# A minibinder against 60S ribosomal protein L20

The target is L20, a protein of the large subunit of the eukaryotic ribosome, or possibly one domain of it.

Target sequence: MLMSRLNEYQVIGRRLPTESVPEPKLYRMRIFAPNVVVAKSRYWYFLQKLHKVKKASGEIVSANVIAEARPTKVKTFGIWIRYESRSGIHNMYKEYRDVTRVGAVETMYQDLAARHRARFRNIHILKVVELEKTDDVKRQYVKQYLTKDLKFPMPHRIQKSAKLFAPNAPSTFY

Starting binder sequence: HEEESEEEREFNRLLERLFEAMERRERSGGGNSELEEEVERLFEQLLRFMEEHGDDSFFITVINPQ

The site spans several β-strands and a neighbouring helix, mixing nonpolar side chains with lysines and arginines. The 66-residue binder meets it with two helices, a loop and a short strand that pairs with the target's backbone at Leu26 and Arg28. Structures and binding effects alike come from computed models of the complex, not from measurements. All mutations are in the binder, and each variant is built on and compared with the best design so far.

## Helix 1 and the loop

The first variant combines Asn12Val, Glu20Ser and Met22Ala in helix 1 with Ser57Asp in the loop. Predicted binding is greatly improved, and all four are carried forward. Val12 rests against the target's Trp80 and Leu126, where asparagine had no stable partner, and Asp57 forms a salt bridge with target Arg101. Ser20 only grazes target Arg82, while Ala22 keeps methionine's contact with target Lys49 but not with Leu50. The binder also shifts, so no single mutation can take the credit.

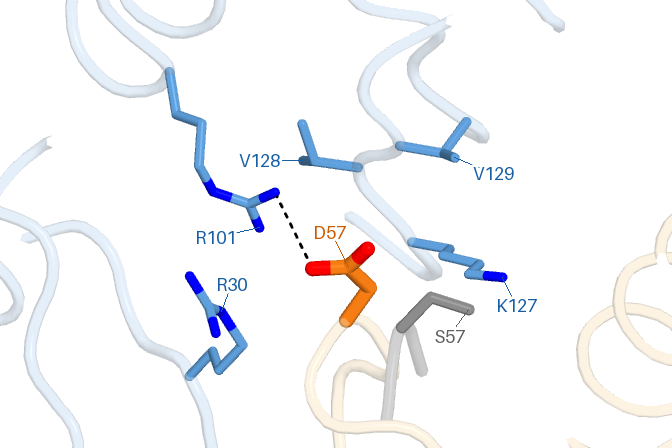
Ser57Asp near Arg30, Arg101 and Lys127, with the old side chain gray, the new one orange and target residues blue. Dashes in these pictures mark polar contacts in a single prediction; a bond that most other predictions lack is treated as absent in the text.

With Val12Thr and Arg25Asp, both in helix 1, the modelled interaction gets much weaker. Threonine, similar in size to valine but polar, loses the target's Trp80. Asp25 gains a salt bridge with target Lys52 but gives up arginine's hydrogen bond to the Lys49 backbone. Either loss could matter.

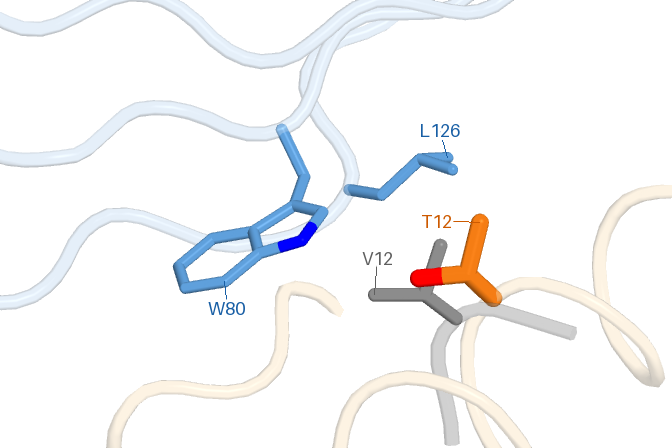
Val12Thr beside the target's Trp80 and Leu126.

Pairing Ala22Trp in helix 1 with Asp55Tyr in the loop reduces predicted binding. Tryptophan extends the contact with target Lys49 to Leu50 and Arg82, but the binder moves. Its salt bridges from Asp55 and Glu8 to target Lys127 disappear, which may outweigh the added packing.

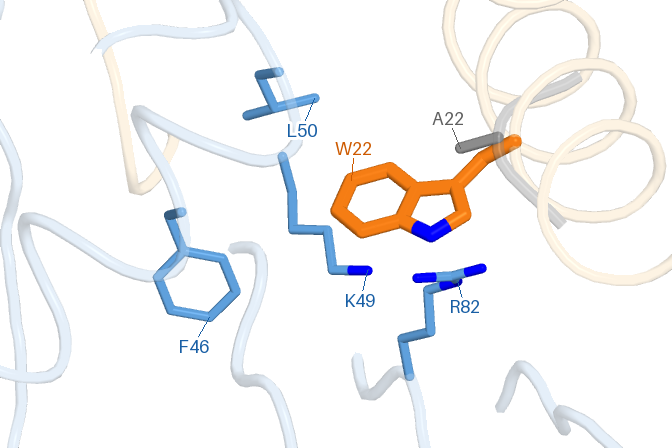
Ala22Trp with target Phe46, Lys49, Leu50 and Arg82, the old binder superimposed on the new pose.

## The helices and the binder's strand

Phe19Gln in helix 1 and Ile63Tyr in the strand leave predicted binding far weaker, with no reliable placement of the binder. Phe19 normally sits among the target's Phe46, Lys49, Leu50, Arg82, His124 and Leu126, a pocket that polar glutamine probably fills poorly. Ile63 lies against target Leu26 and Arg28, where tyrosine may be too bulky.

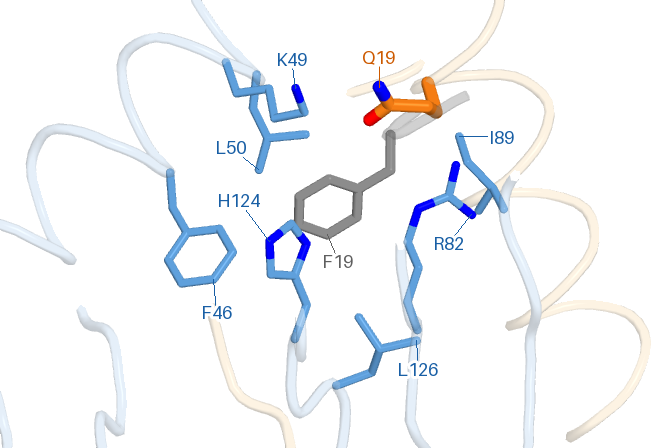
Phe19Gln among target residues including Phe46, Leu50, Arg82 and Leu126.

Next come Glu26Asp in helix 1 and Asp57Ser in the loop. Predicted binding is essentially unchanged, and neither is kept. The shorter Asp26 still pairs with the target's Lys49, while Ser57 gives up the salt bridge to Arg101. That bridge therefore seems dispensable, and is unlikely to explain the first variant's gain.

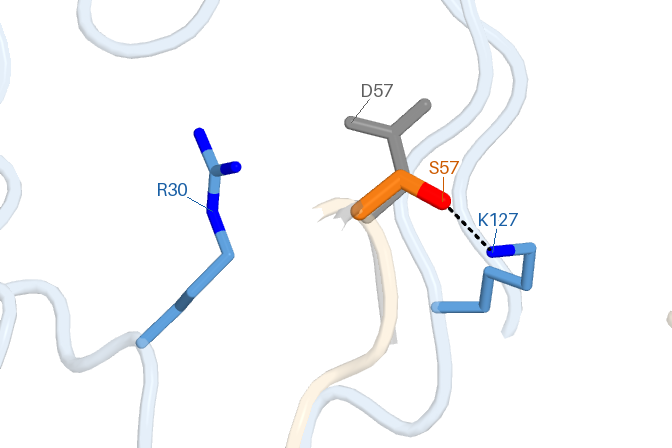
Asp57Ser near target Arg30 and Lys127, with the old binder overlaid on the new pose.

When Leu18Tyr and Glu23Asp in helix 1 join Thr61Asp and Val62Glu in the strand, predicted binding is sharply reduced. The modelled complex is too uncertain to read. Before mutation, Leu18 touches the target's Leu50, Glu23 pairs with Lys49 and Arg82, Thr61 hydrogen-bonds to Arg28, and Val62 lies against Lys25 and Tyr27. Aspartate favors strands less than threonine does, so disturbed backbone pairing is one possible cause among several.

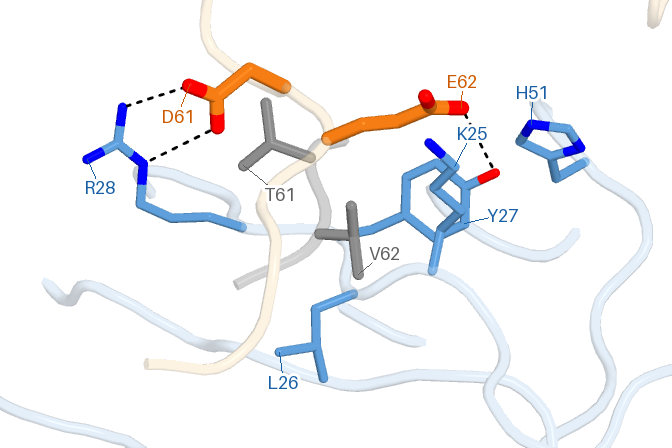
Val62Glu and Thr61Asp alongside the target's Lys25, Leu26, Tyr27 and Arg28.

Glu16Ile, alone in helix 1, makes the modelled interaction stronger and joins the best design so far. Glutamate formed a salt bridge with the target's Arg82, whereas isoleucine settles against Asn91 and Leu126. Binder Glu8 also gains a hydrogen bond to target Trp80. Covering the surface around Leu126 appears to be worth more than the charge pair.

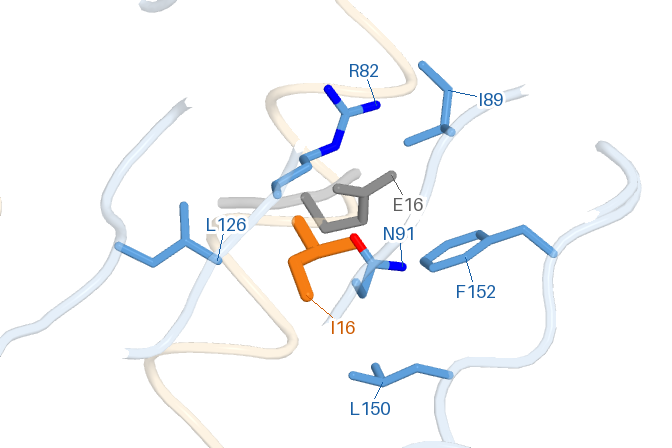
Glu16Ile near the target's Arg82, Ile89, Asn91 and Leu126.

After Phe43Glu in helix 2 and Val62Ala in the strand, predicted binding is much weaker, and the binder has no dependable modelled position. Phe43 normally nestles against the target's Tyr27, Leu50 and His51, where burying a charge would probably be costly. Alanine also offers less surface than valine to target Lys25 and Tyr27.

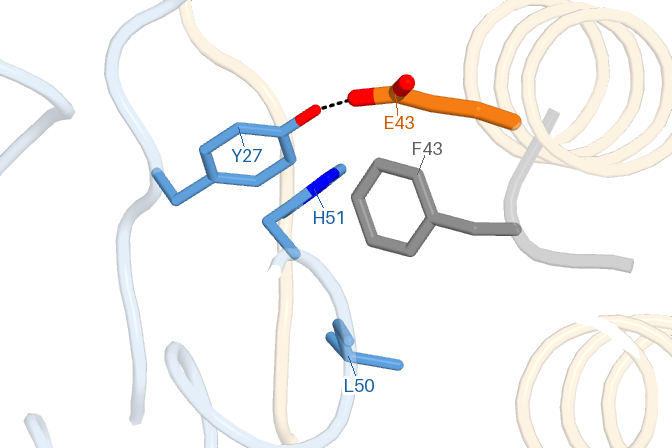
Phe43Glu facing the target's Tyr27, Leu50 and His51.

## Aromatic positions and their neighbours

Leu18Ile, Ala22Trp and Arg25Asp in helix 1, together with Phe58Asn in the loop, reduce predicted binding. Ile18 retains the target's Leu50, Trp22 reaches only Lys49, as alanine did, and Asn58 adds a hydrogen bond to Lys127. Asp25 loses arginine's contacts with target Lys52 and the Lys49 backbone. Both Trp22 and Asp25 have now recurred in variants with weaker predictions, though always with other mutations.

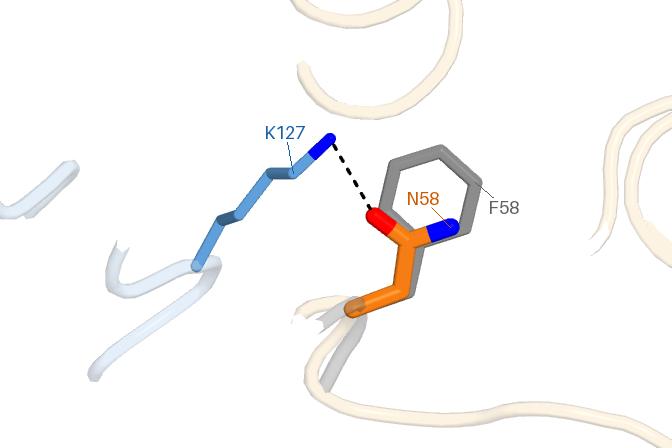
Phe58Asn next to the target's Lys127.

A variant with Glu8Met, Val12Trp and Ile16Met in helix 1 and Phe43Tyr in helix 2 has far weaker predicted binding. Trp12 spreads over the target's Trp80, Asn91 and Leu126, but Met8 loses the hydrogen bond to Trp80, Met16 loses Leu126, and Tyr43 loses Leu50. The binder shifts, and its Phe19 leaves target Phe46 and Leu126. Extra bulk may be displacing helix 1, although the mutations cannot be separated here.

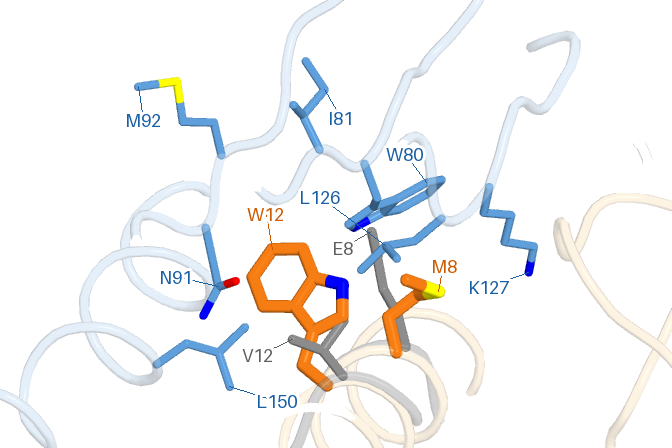
Val12Trp and Glu8Met near target Trp80, Asn91, Leu126 and Lys127, the old binder superimposed on the new pose.

With Glu6Arg and Phe11Tyr in helix 1, predicted binding is improved, and both are carried forward. Position 6 has no stable partner before or after, and either ring at position 11 only brushes the target's Leu126. Small rearrangements occur around binder Phe59 and Thr61, but the contacts do not explain the gain.

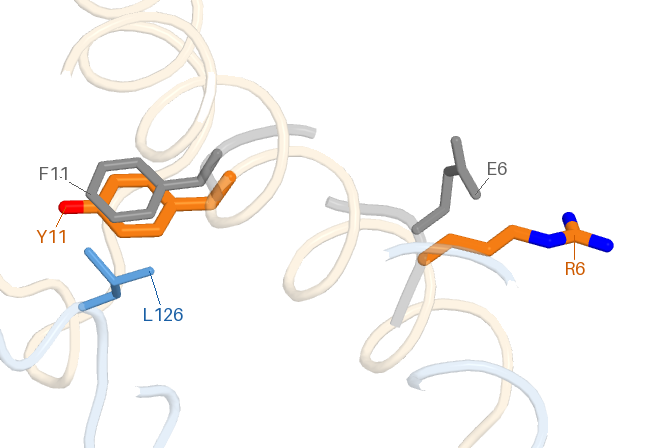
Phe11Tyr and Glu6Arg, shown with the target's Leu126.

The modelled interaction gets weaker with Phe59Leu in the loop and Ile60Leu in the strand. Leu59 loses phenylalanine's contact with the target's Phe46 and its backbone hydrogen bond with Arg30. Leu60 no longer holds target Met29. Both mutations preserve nonpolar character, which suggests that shape matters here too.

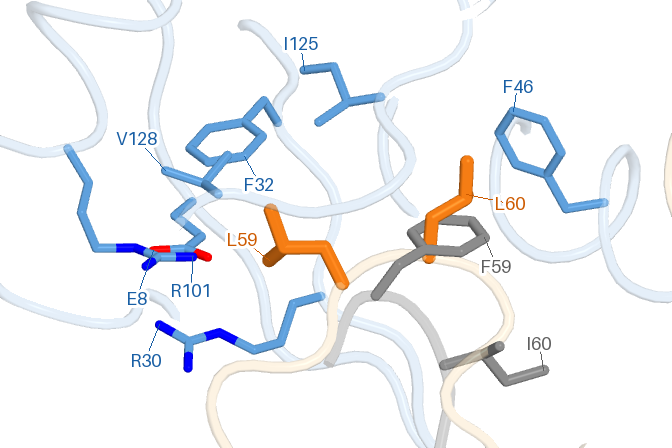
Phe59Leu and Ile60Leu near target residues including Arg30, Phe46 and Ile125.

On its own, Phe43Tyr in helix 2 greatly reduces predicted binding. The added hydroxyl hydrogen-bonds to the target's Tyr27 and His51, but the ring loses Leu50. The likely reading is that this pocket needs close nonpolar packing, which new hydrogen bonds cannot replace. This mutation could also account for much of the loss in the earlier variant containing it.

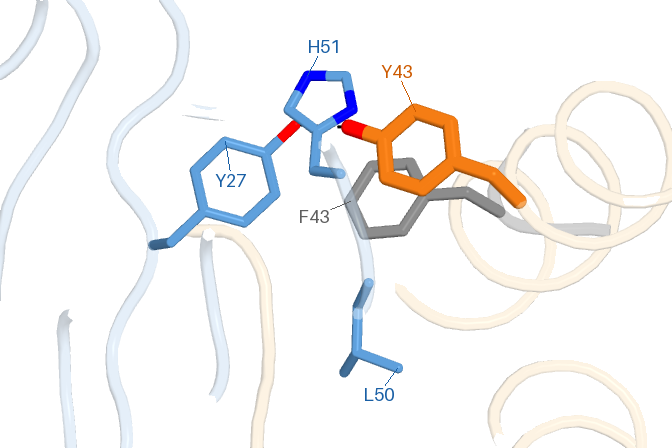
Phe43Tyr among the target's Tyr27, Leu50 and His51.

## The flanks and the loop

Predicted binding is weaker with Glu8Asp in helix 1 and Ile63Arg in the strand. The shorter Asp8 forms a salt bridge with the target's Lys127 but no longer reaches Trp80. Arg63 loses isoleucine's packing against target Ile12, Leu26 and Arg28, along with the backbone hydrogen bond to Leu26. The binder shifts, perhaps because it is loosened at both flanks.

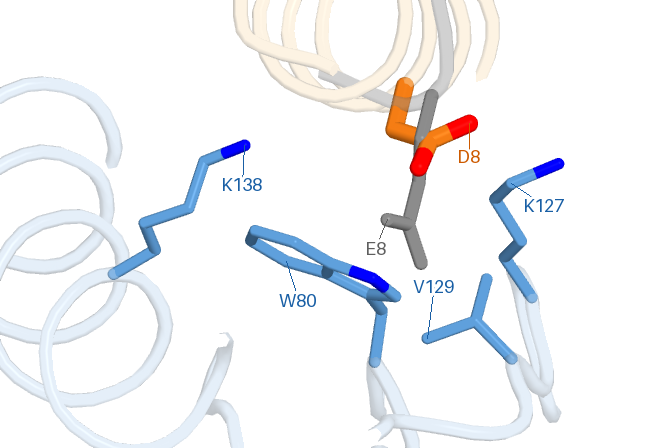
Glu8Asp near the target's Trp80, Lys127, Val129 and Lys138.

Arg9Tyr in helix 1 leaves predicted binding about the same and is not kept. Tyrosine retains arginine's contact with the target's Tyr145 and adds a hydrogen bond to Asp149. Such a bond at the rim may simply replace one with water.

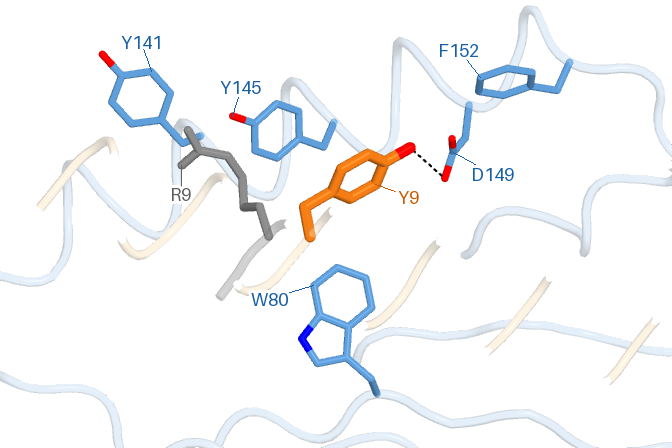
Arg9Tyr beside target residues including Tyr141, Tyr145 and Asp149.

With Phe59Leu alone in the loop, predicted binding is reduced. The backbone hydrogen bond with the target's Arg30 survives this time, but contact with Phe46 is again lost, and the binder shifts. Leucine seems unable to replace the ring against Phe46, which may also explain the result of pairing it with Ile60Leu.

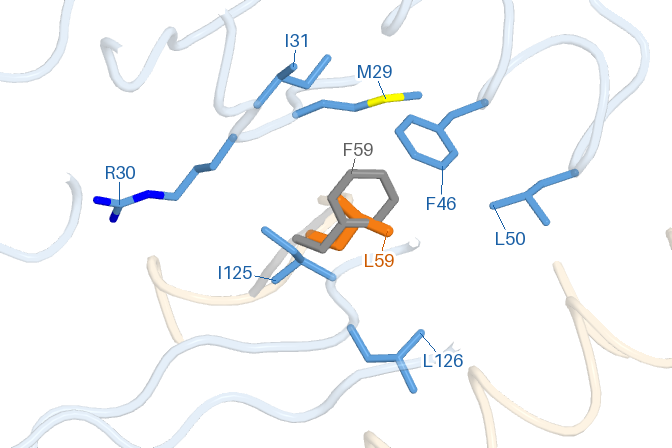
Phe59Leu near the target's Met29, Arg30, Phe46 and Leu126.

## The whole interface

The best design overall carries Glu6Arg, Phe11Tyr, Asn12Val, Glu16Ile, Glu20Ser, Met22Ala and Ser57Asp. Its predicted binding is much stronger than the starting design's, and its interface is modelled with confidence.

Final binder sequence: HEEESREEREYVRLLIRLFSAAERRERSGGGNSELEEEVERLFEQLLRFMEEHGDDDFFITVINPQ

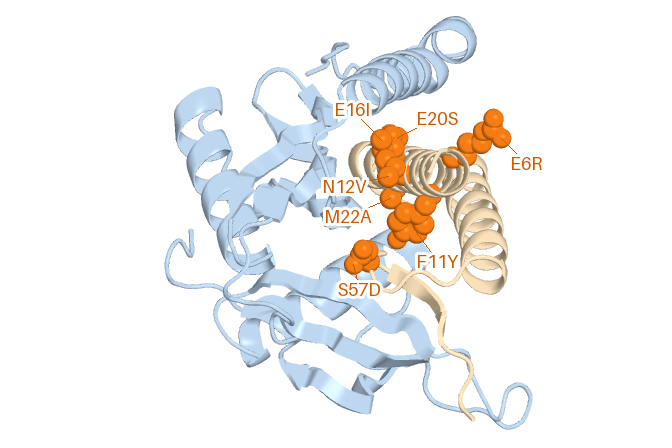
The final complex, with the target pale blue, the binder pale orange and side chains that differ from the start as orange spheres.

The predictions favor a binder that sets phenylalanines around the target's helix: Phe43 against Tyr27, Leu50 and His51, Phe59 against Phe46, and Phe19 between that helix and Leu126. Single mutations support the first two, arguing against tyrosine at 43 and leucine at 59. The case for Phe19 rests on its contacts and a combined variant.

Along helix 1, the models favor branched nonpolar residues, most clearly Ile16 against the target's Asn91 and Leu126, and probably Val12 against Trp80. More tentatively, they favor Glu8 reaching target Trp80, a small residue at 22, and Arg25 bonded to the target's Lys49 backbone. The binder's strand appears best served by the β-branched Ile60, Thr61, Val62 and Ile63, laid along the target from Lys25 to Met29.

Acidic residues around the rim complement the target's lysines and arginines, and binder positions 9, 26 and 57 tolerate the changes tried. What the predictions discourage is giving up nonpolar fit for an extra hydrogen bond or charge pair, and probably also placing charged residues in the binder's strand.